Client: The site on this target, flagellar FliJ protein from a Bacteroidota bacterium, spans helices and a loop, with greasy side chains scattered among polar and charged ones. How does a 64-residue helical minibinder cover the former while satisfying the latter?

The target: MTSSKSSRLNTIITVRDHQQRQTTRELSQIQRQKLQEKQRLEEMHGKHSTAMDASFSAPRSTAKDVQTNSAFIQRLATDIKQQTGAVQKIEGMETVKREELIERVKAKNVIEKLQERVQTELQKEAAAKEQTLLDTLGQRNTGPSL

The starting binder: MSKEEREERVDEKFAILFSIFRYAYFAFKKIAKSSGLSKDETLEVQQYLLKFFQSLYELIEKEA

Folding the sequences together gives this model.
């Protein structure tokens, strides 16, 4: 009864360990993507800063130059806002995956705790059977003479 | 008013406007850095500055 239950619990623990490891790999992949998207955002900020500096460092600008530069800089700012949204989206994905990993760890711990209880009960049963056997053998050896 | 006179008026007003916004841009960059503003906060203020500059430019162009 309990030996078969212990074996099934070990199988479940193995499955949940695989699930936990898979979720860990998925989280790592999201974190790498997050880093890439943040790098792209930093590059776009650099382009915006360079364009602003160039516009105001020129010794002389025409009205046409100002209009052209302003339109380009405003498009860059729009793209930066979109990329900021992309970063926020992947940060949200990371949060969801971290929560999933916590649940995987909890699910594994629940079964591991149940396995401990089953092993404790098996040890109690084995000790009780051994004590009963020892008592029986003692009765046979302690005859009533004297 | 002659074409040359309109262009001179625009050039004079534009030179004043550009000088003001050049100073403001570089002054704000220094303040933002020393104050620890984020890149997003800095970008937002810089875009407001640019939009204000463009609005004043449009007023000058409209008078010409």
């Amino acid at each position: 009864m309990t030996s078969s239950k212990s074996s099934r619990l070990n199988t479940i623990i193995t499955v949940r360990d695989h699930q936990q490891r898979q979720t860990t790999r998925e989280l790592s992949q999201i974190q790498r993507q997050k880093l890439q998207e943040k790098q792209r955002l930093e590059e776009m900020h650099g382009k915006h800063s360079t364009a602003m500096d160039a516009s105001f460092s020129a010794p002389r600008s025409t009205a046409k130059d100002v209009q052209t530069n302003s339109a380009f800089i405003q498009r860059l700012a729009t793209d930066i806002k979109q990329q900021t949204g992309a970063v926020q989206k992947i940060e949200g994905m990371e949060t969801v995956k971290r929560e999933e990993l916590i649940e995987r760890v909890k699910a594994k711990n629940v079964i591991e705790k149940l396995q401990e209880r089953v092993q404790t009960e098996l040890q109690k049963e084995a000790a009780a059977k051994e004590q009963t056997l020892l008592d029986t053998l003692g009765q046979r050896n302690t005859g009533p003479s004297l | 008013m002659s074409k040359e006179e309109r262009e001179e008026r625009v050039d004079e007003k534009f030179a004043i406007l550009f000088s003001i916004f050049r100073y403001a841009y570089f002054a704000f960059k220094k303040i933002a850095k020393s104050s620890g503003l984020s890149k997003d906060e800095t970008l937002e203020v810089q875009q407001y500055l640019l939009k204000f500059f463009q609005s004043l430019y449009e007023l000058i162009e409209k008078e010409a």

Consultant: We can take it mutant by mutant, each built on the running best and compared with it. All structures and binding effects here are computed, not measured, and may be mistaken. Changes are always in the binder, and the residues they contact are the target's.

Client: Asp40 hydrogen-bonds to the target's His45. Where does Asp40 to Thr land relative to the starting design?

Consultant: On par, by prediction. Thr40 makes no lasting contact, so that hydrogen bond seems dispensable.

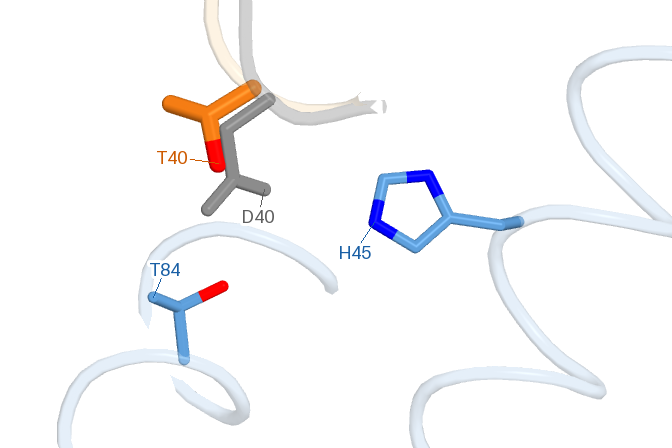
Asp40 to Thr near His45 and Thr84, with the old side chain gray, the new one orange and target residues blue. Throughout, dashed lines are the polar contacts of just the one model drawn; only those that persist from model to model count as bonds in the text.

Client: What's the binding outcome of Phe14 to Ile, Phe21 to Gln, Arg22 to His and Leu50 to Glu together? Phe14 rests on Ser61, Thr62 and Val66, and Phe21 grazes Phe56. Arg22 lies against Phe56 and bonds to its backbone and Ala58's, while Leu50 meets Ser70 and Ile73.

Consultant: A large predicted reduction, with no reliable binding pose. Burying a charge beside Ile73 could be costly, but no single change can be blamed.

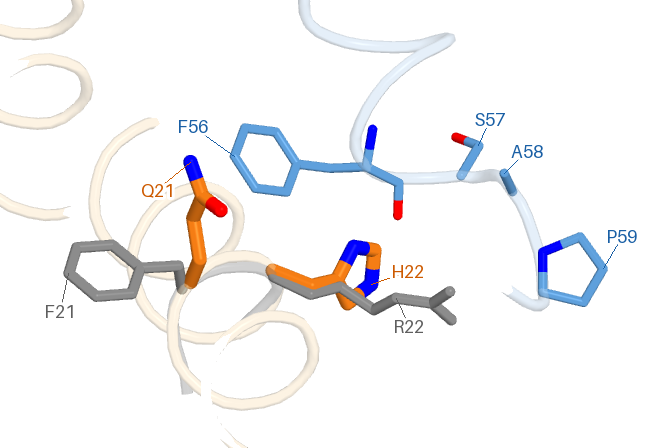
Arg22 to His and Phe21 to Gln, overlaid on the earlier pose, near Phe56, Ser57, Ala58 and Pro59.

Client: Are Phe21 to Ala, Arg22 to Ala, Phe26 to Ile and Leu43 to Phe likely to make the binder stickier? The first three touch Phe56, and Leu43 sits against His48 and Ile80.

Consultant: No, it is predicted to be less sticky. Both alanines touch Phe56 and Phe43 reaches more neighbours, but Ile26 loses contact and Arg22's backbone bonds disappear. Thinner coverage of Phe56 may contribute.

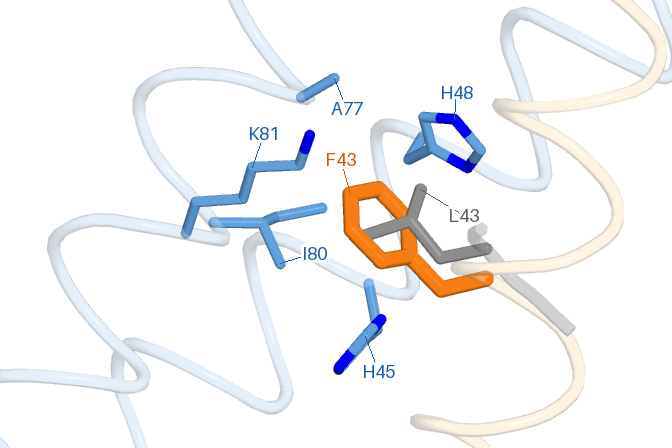
Leu43 to Phe among His45, His48, Ala77, Ile80 and Lys81.

Client: Gln54 hydrogen-bonds to Gln74. Where does Gln54 to Ala land?

Consultant: Level with the running best in the predictions. Ala54 only brushes Ser70, while the binder's Tyr57 adds contact with Thr62 and Val66. The lost bond may be worth little, since water competes for such partners.

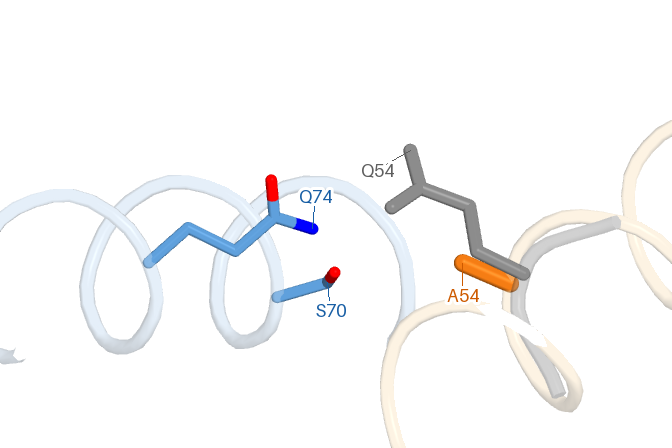
Gln54 to Ala near Ser70 and Gln74.

Client: What comes of Phe14 to Tyr, Tyr25 to Ala, Asp40 to Asn and Leu50 to His? Besides the contacts already described, Tyr25 covers Met52, Asp53 and Phe56 and hydrogen-bonds to Asp53.

Consultant: Predicted binding falls sharply, and no trustworthy pose emerges. Removing Tyr25's ring while making position 50 polar might weaken both helices' grip, though neither effect is isolated.

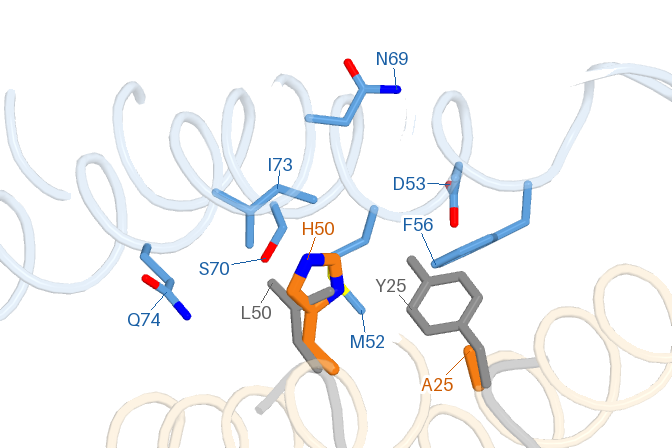
Leu50 to His and Tyr25 to Ala near Met52, Asp53, Phe56, Ser70 and Ile73.

Client: Would Phe14 to Val, Tyr25 to His, Leu43 to Ile and Gln46 to Leu make it stickier? Gln46 leans on Met52, and the others have their starting contacts.

Consultant: No, the prediction is far less sticky, again without a dependable pose. Valine and isoleucine suit helices less well than leucine does, but the cause is unresolved.

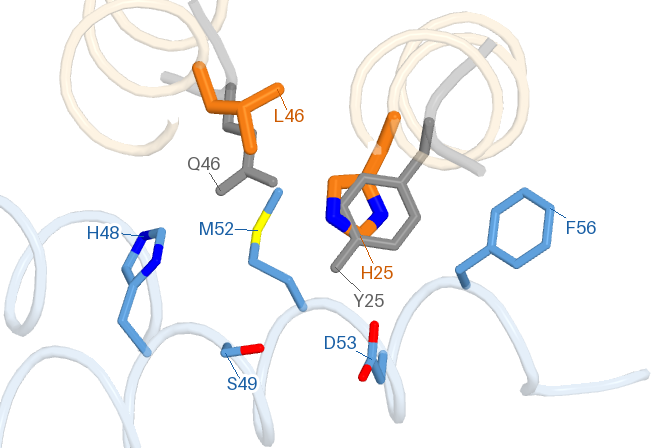
Tyr25 to His and Gln46 to Leu near His48, Met52, Asp53 and Phe56.

Client: Where does Phe14 to His alone land, given that ring's place on Ser61, Thr62 and Val66?

Consultant: Above the running best by prediction, so it is carried forward. His14 has no steady contact itself. However, the binder's Tyr57 gains a bond to Ser61's backbone, Phe26 reaches Asp53 and Leu50 reaches Phe56, although Phe18 leaves Phe56. Perhaps the smaller, more polar ring lets the binder settle differently.

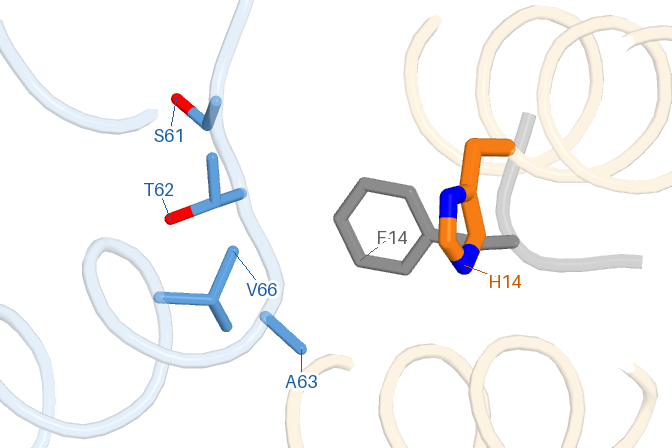
Phe14 to His near Ser61, Thr62, Ala63 and Val66.

Client: What's the outcome of Tyr25 to His alone? Tyr25 still spans Met52, Asp53 and Phe56.

Consultant: No meaningful predicted shift. His25 keeps the packing against Met52 and Phe56 and a hydrogen bond to Asp53. A flat ring with a polar edge can apparently do both jobs.

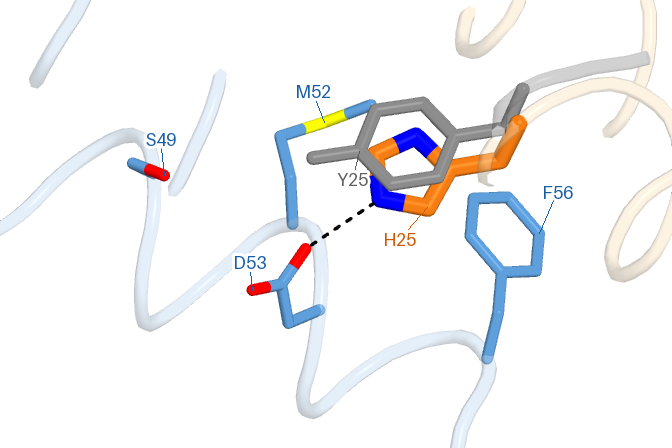
Tyr25 to His near Ser49, Met52, Asp53 and Phe56.

Client: Leu43 now nestles among His48, Ala77 and Ile80. Is Leu43 to Ser likely to be stickier?

Consultant: No, less sticky in the model. Ser43 just skims His45 and His48. A small polar side chain probably leaves the greasy patch at Ala77 and Ile80 uncovered.

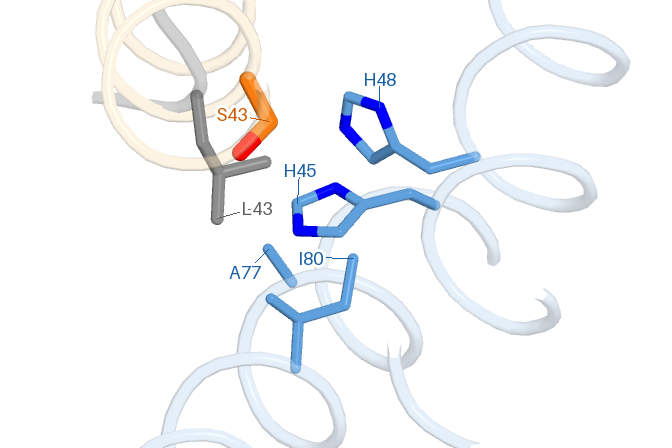
Leu43 to Ser near His45, His48, Ala77 and Ile80.

Client: Where does a mutant with Phe26 to Leu, Lys29 to Ala, Lys39 to Ala and Lys51 to Arg land? Phe26 touches Asp53 and Phe56, Lys29 forms a salt bridge with Asp53, Lys39 meets His45, and Lys51 meets Gln74.

Consultant: Far below the running best, as computed. Ala39 still meets His45 and Arg51 grazes Gln74, but positions 26 and 29 lose contact, and Tyr25 stops packing on Asp53. Stripping Asp53 of partners is a plausible cause.

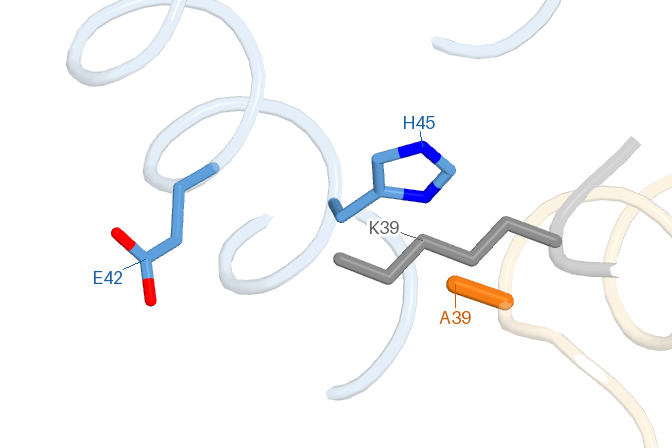
Lys39 to Ala near Glu42 and His45.

Client: What does Phe26 to Val do by itself, replacing the ring against Asp53 and Phe56?

Consultant: Predicted binding hardly moves. Val26 makes no steady contact, but the binder's Phe18 picks up Phe56, Ala58 and Pro59, which may compensate.

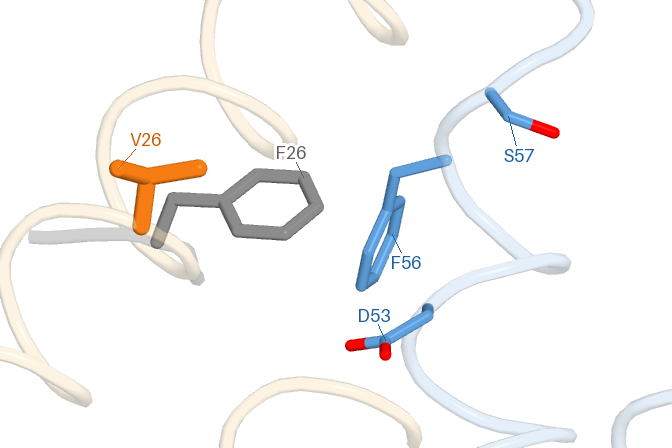
Phe26 to Val near Asp53, Phe56 and Ser57.

Client: Would Tyr25 to Asn, at that junction of Met52, Asp53 and Phe56, be stickier?

Consultant: No, it is expected to be less sticky. Asn25 still touches Met52 and bonds to Asp53, but misses Phe56, as does the binder's Phe53 now. Since histidine held up, the ring seems to supply something a hydrogen bond alone cannot.

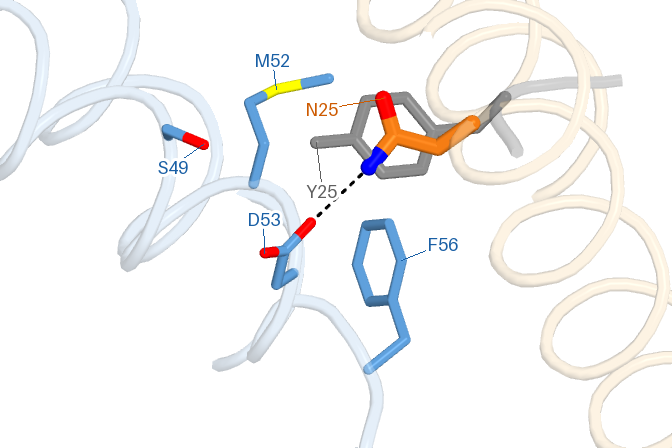
Tyr25 to Asn near Ser49, Met52, Asp53 and Phe56.

Client: Where do Ala15 to Glu, Phe26 to Leu, Ser35 to Glu and Gln46 to Ser land together? Ala15 and Ser35 have no steady partners, Phe26 touches Asp53 and Phe56, and Gln46 touches Met52.

Consultant: Above the running best in the predictions, and all four are kept. Glu15 lies against Pro59 and forms a salt bridge with Arg60. Leu26 and Ser46 make only glancing contacts, and Glu35 none. Phe18 moves onto Phe56, Ala58 and Pro59, while Arg22 loses its backbone bonds. The new charge pair is an appealing explanation, but it isn't tested alone.

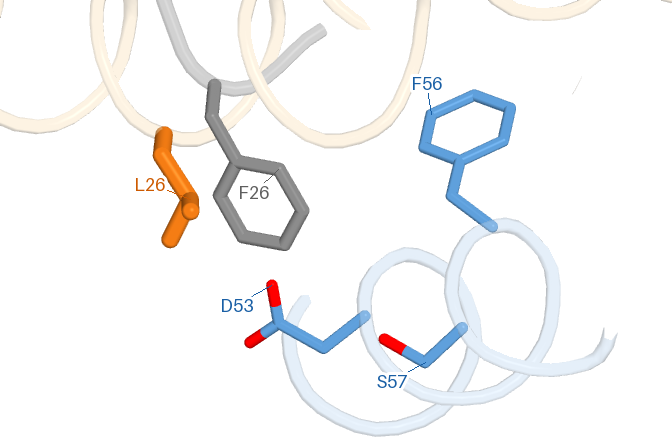
Phe26 to Leu near Asp53, Phe56 and Ser57.

Client: The binder's Phe53 sits against the target's Phe56. What's the outcome of Phe53 to Val?

Consultant: A predicted reduction. Val53 still touches Phe56, but presumably covers it less well than a ring. Glu15 and Phe18 also slip off Pro59.

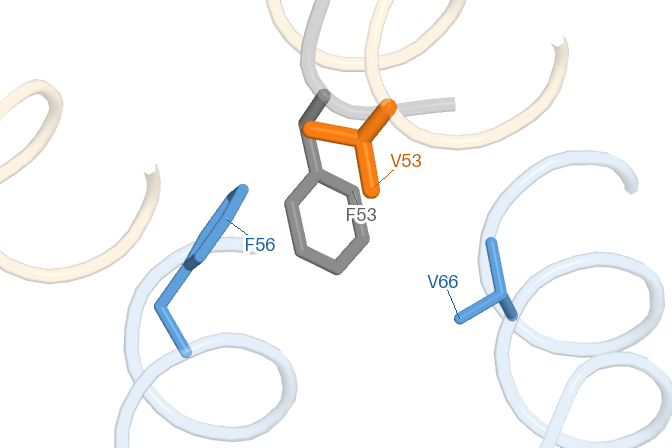
Phe53 to Val near Phe56 and Val66.

Client: Is Leu43 to Phe alone likely to be stickier, in leucine's spot among His48, Ala77 and Ile80?

Consultant: No, predicted binding is about unchanged. Phe43 keeps those contacts and adds His45 and Lys81. Alongside the serine result, this suggests the patch needs nonpolar cover and leucine supplies enough.

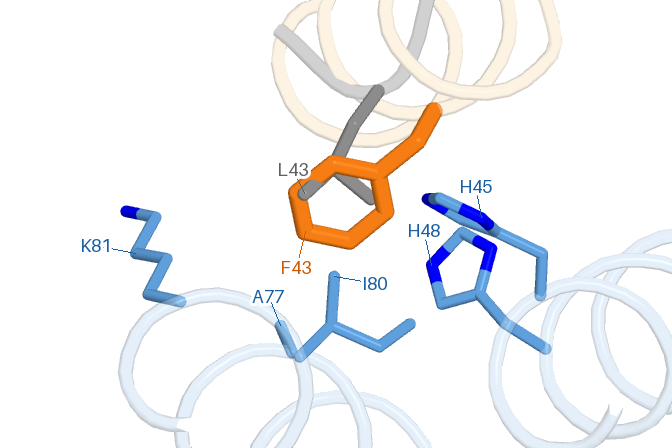
Leu43 to Phe among His45, His48, Ala77, Ile80 and Lys81.

Client: Lys39 rests on His45. Where does Lys39 to Ser land?

Consultant: On par, as modelled. Ser39 still touches His45, so length and charge seem unimportant here. With position 26 also looking tolerant, suspicion in the mutant that replaced three lysines shifts toward Lys29 to Ala, though Lys51 to Arg isn't excluded.

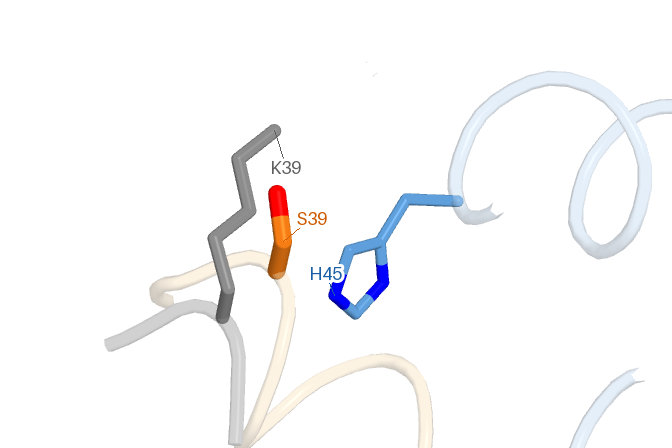
Lys39 to Ser beside His45.

Client: Asp40 now just grazes Thr84. What's the outcome of Asp40 to Glu?

Consultant: No meaningful shift is predicted. The longer Glu40 reaches Thr84 properly, but this peripheral contact seems to add little.

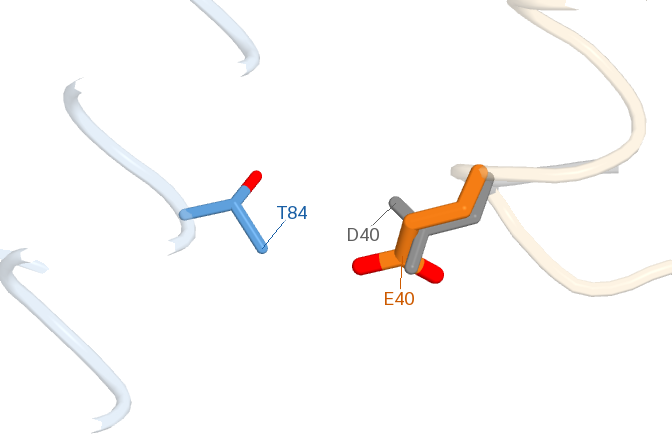
Asp40 to Glu beside Thr84.

Client: Which design is best overall?

Consultant: The one combining Phe14 to His, Ala15 to Glu, Phe26 to Leu, Ser35 to Glu and Gln46 to Ser. It is predicted to bind far better than the start, with a confidently modelled interface.

Its sequence: MSKEEREERVDEKHEILFSIFRYAYLAFKKIAKSEGLSKDETLEVSQYLLKFFQSLYELIEKEA

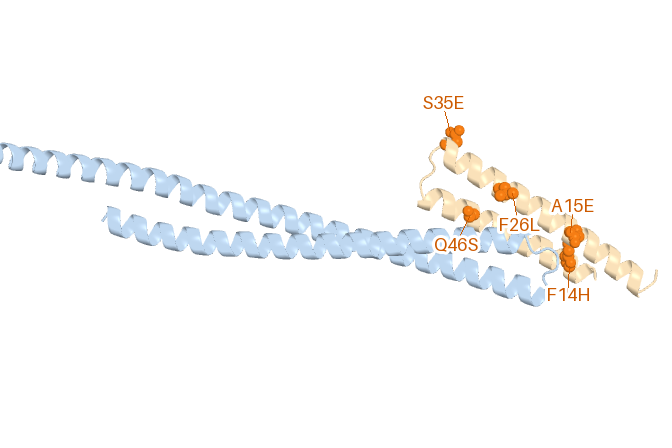
The whole final complex, with the target pale blue, the binder pale orange and side chains that differ from the start as orange spheres.

Client: So what does this target want from a binder?

Consultant: The predictions favor rings around the target's Phe56: Phe53 rather than valine, and tyrosine or histidine at binder position 25, which also offers a hydrogen bond. Phe18, Phe21 and Arg22 complete that cover. They favor leucine or phenylalanine at position 43, over Ala77 and Ile80, and histidine over phenylalanine at 14.

Less certainly, since the evidence comes from combined changes, they favor Leu50 against Ile73 and two salt bridges, Lys29 to the target's Asp53 and Glu15 to its Arg60. Binder positions 26, 39, 40 and 54 tolerate the single changes tried. The things to avoid are losing the ring at 25 or 53, putting a small polar residue at 43 and, more tentatively, placing a polar or charged one at 50.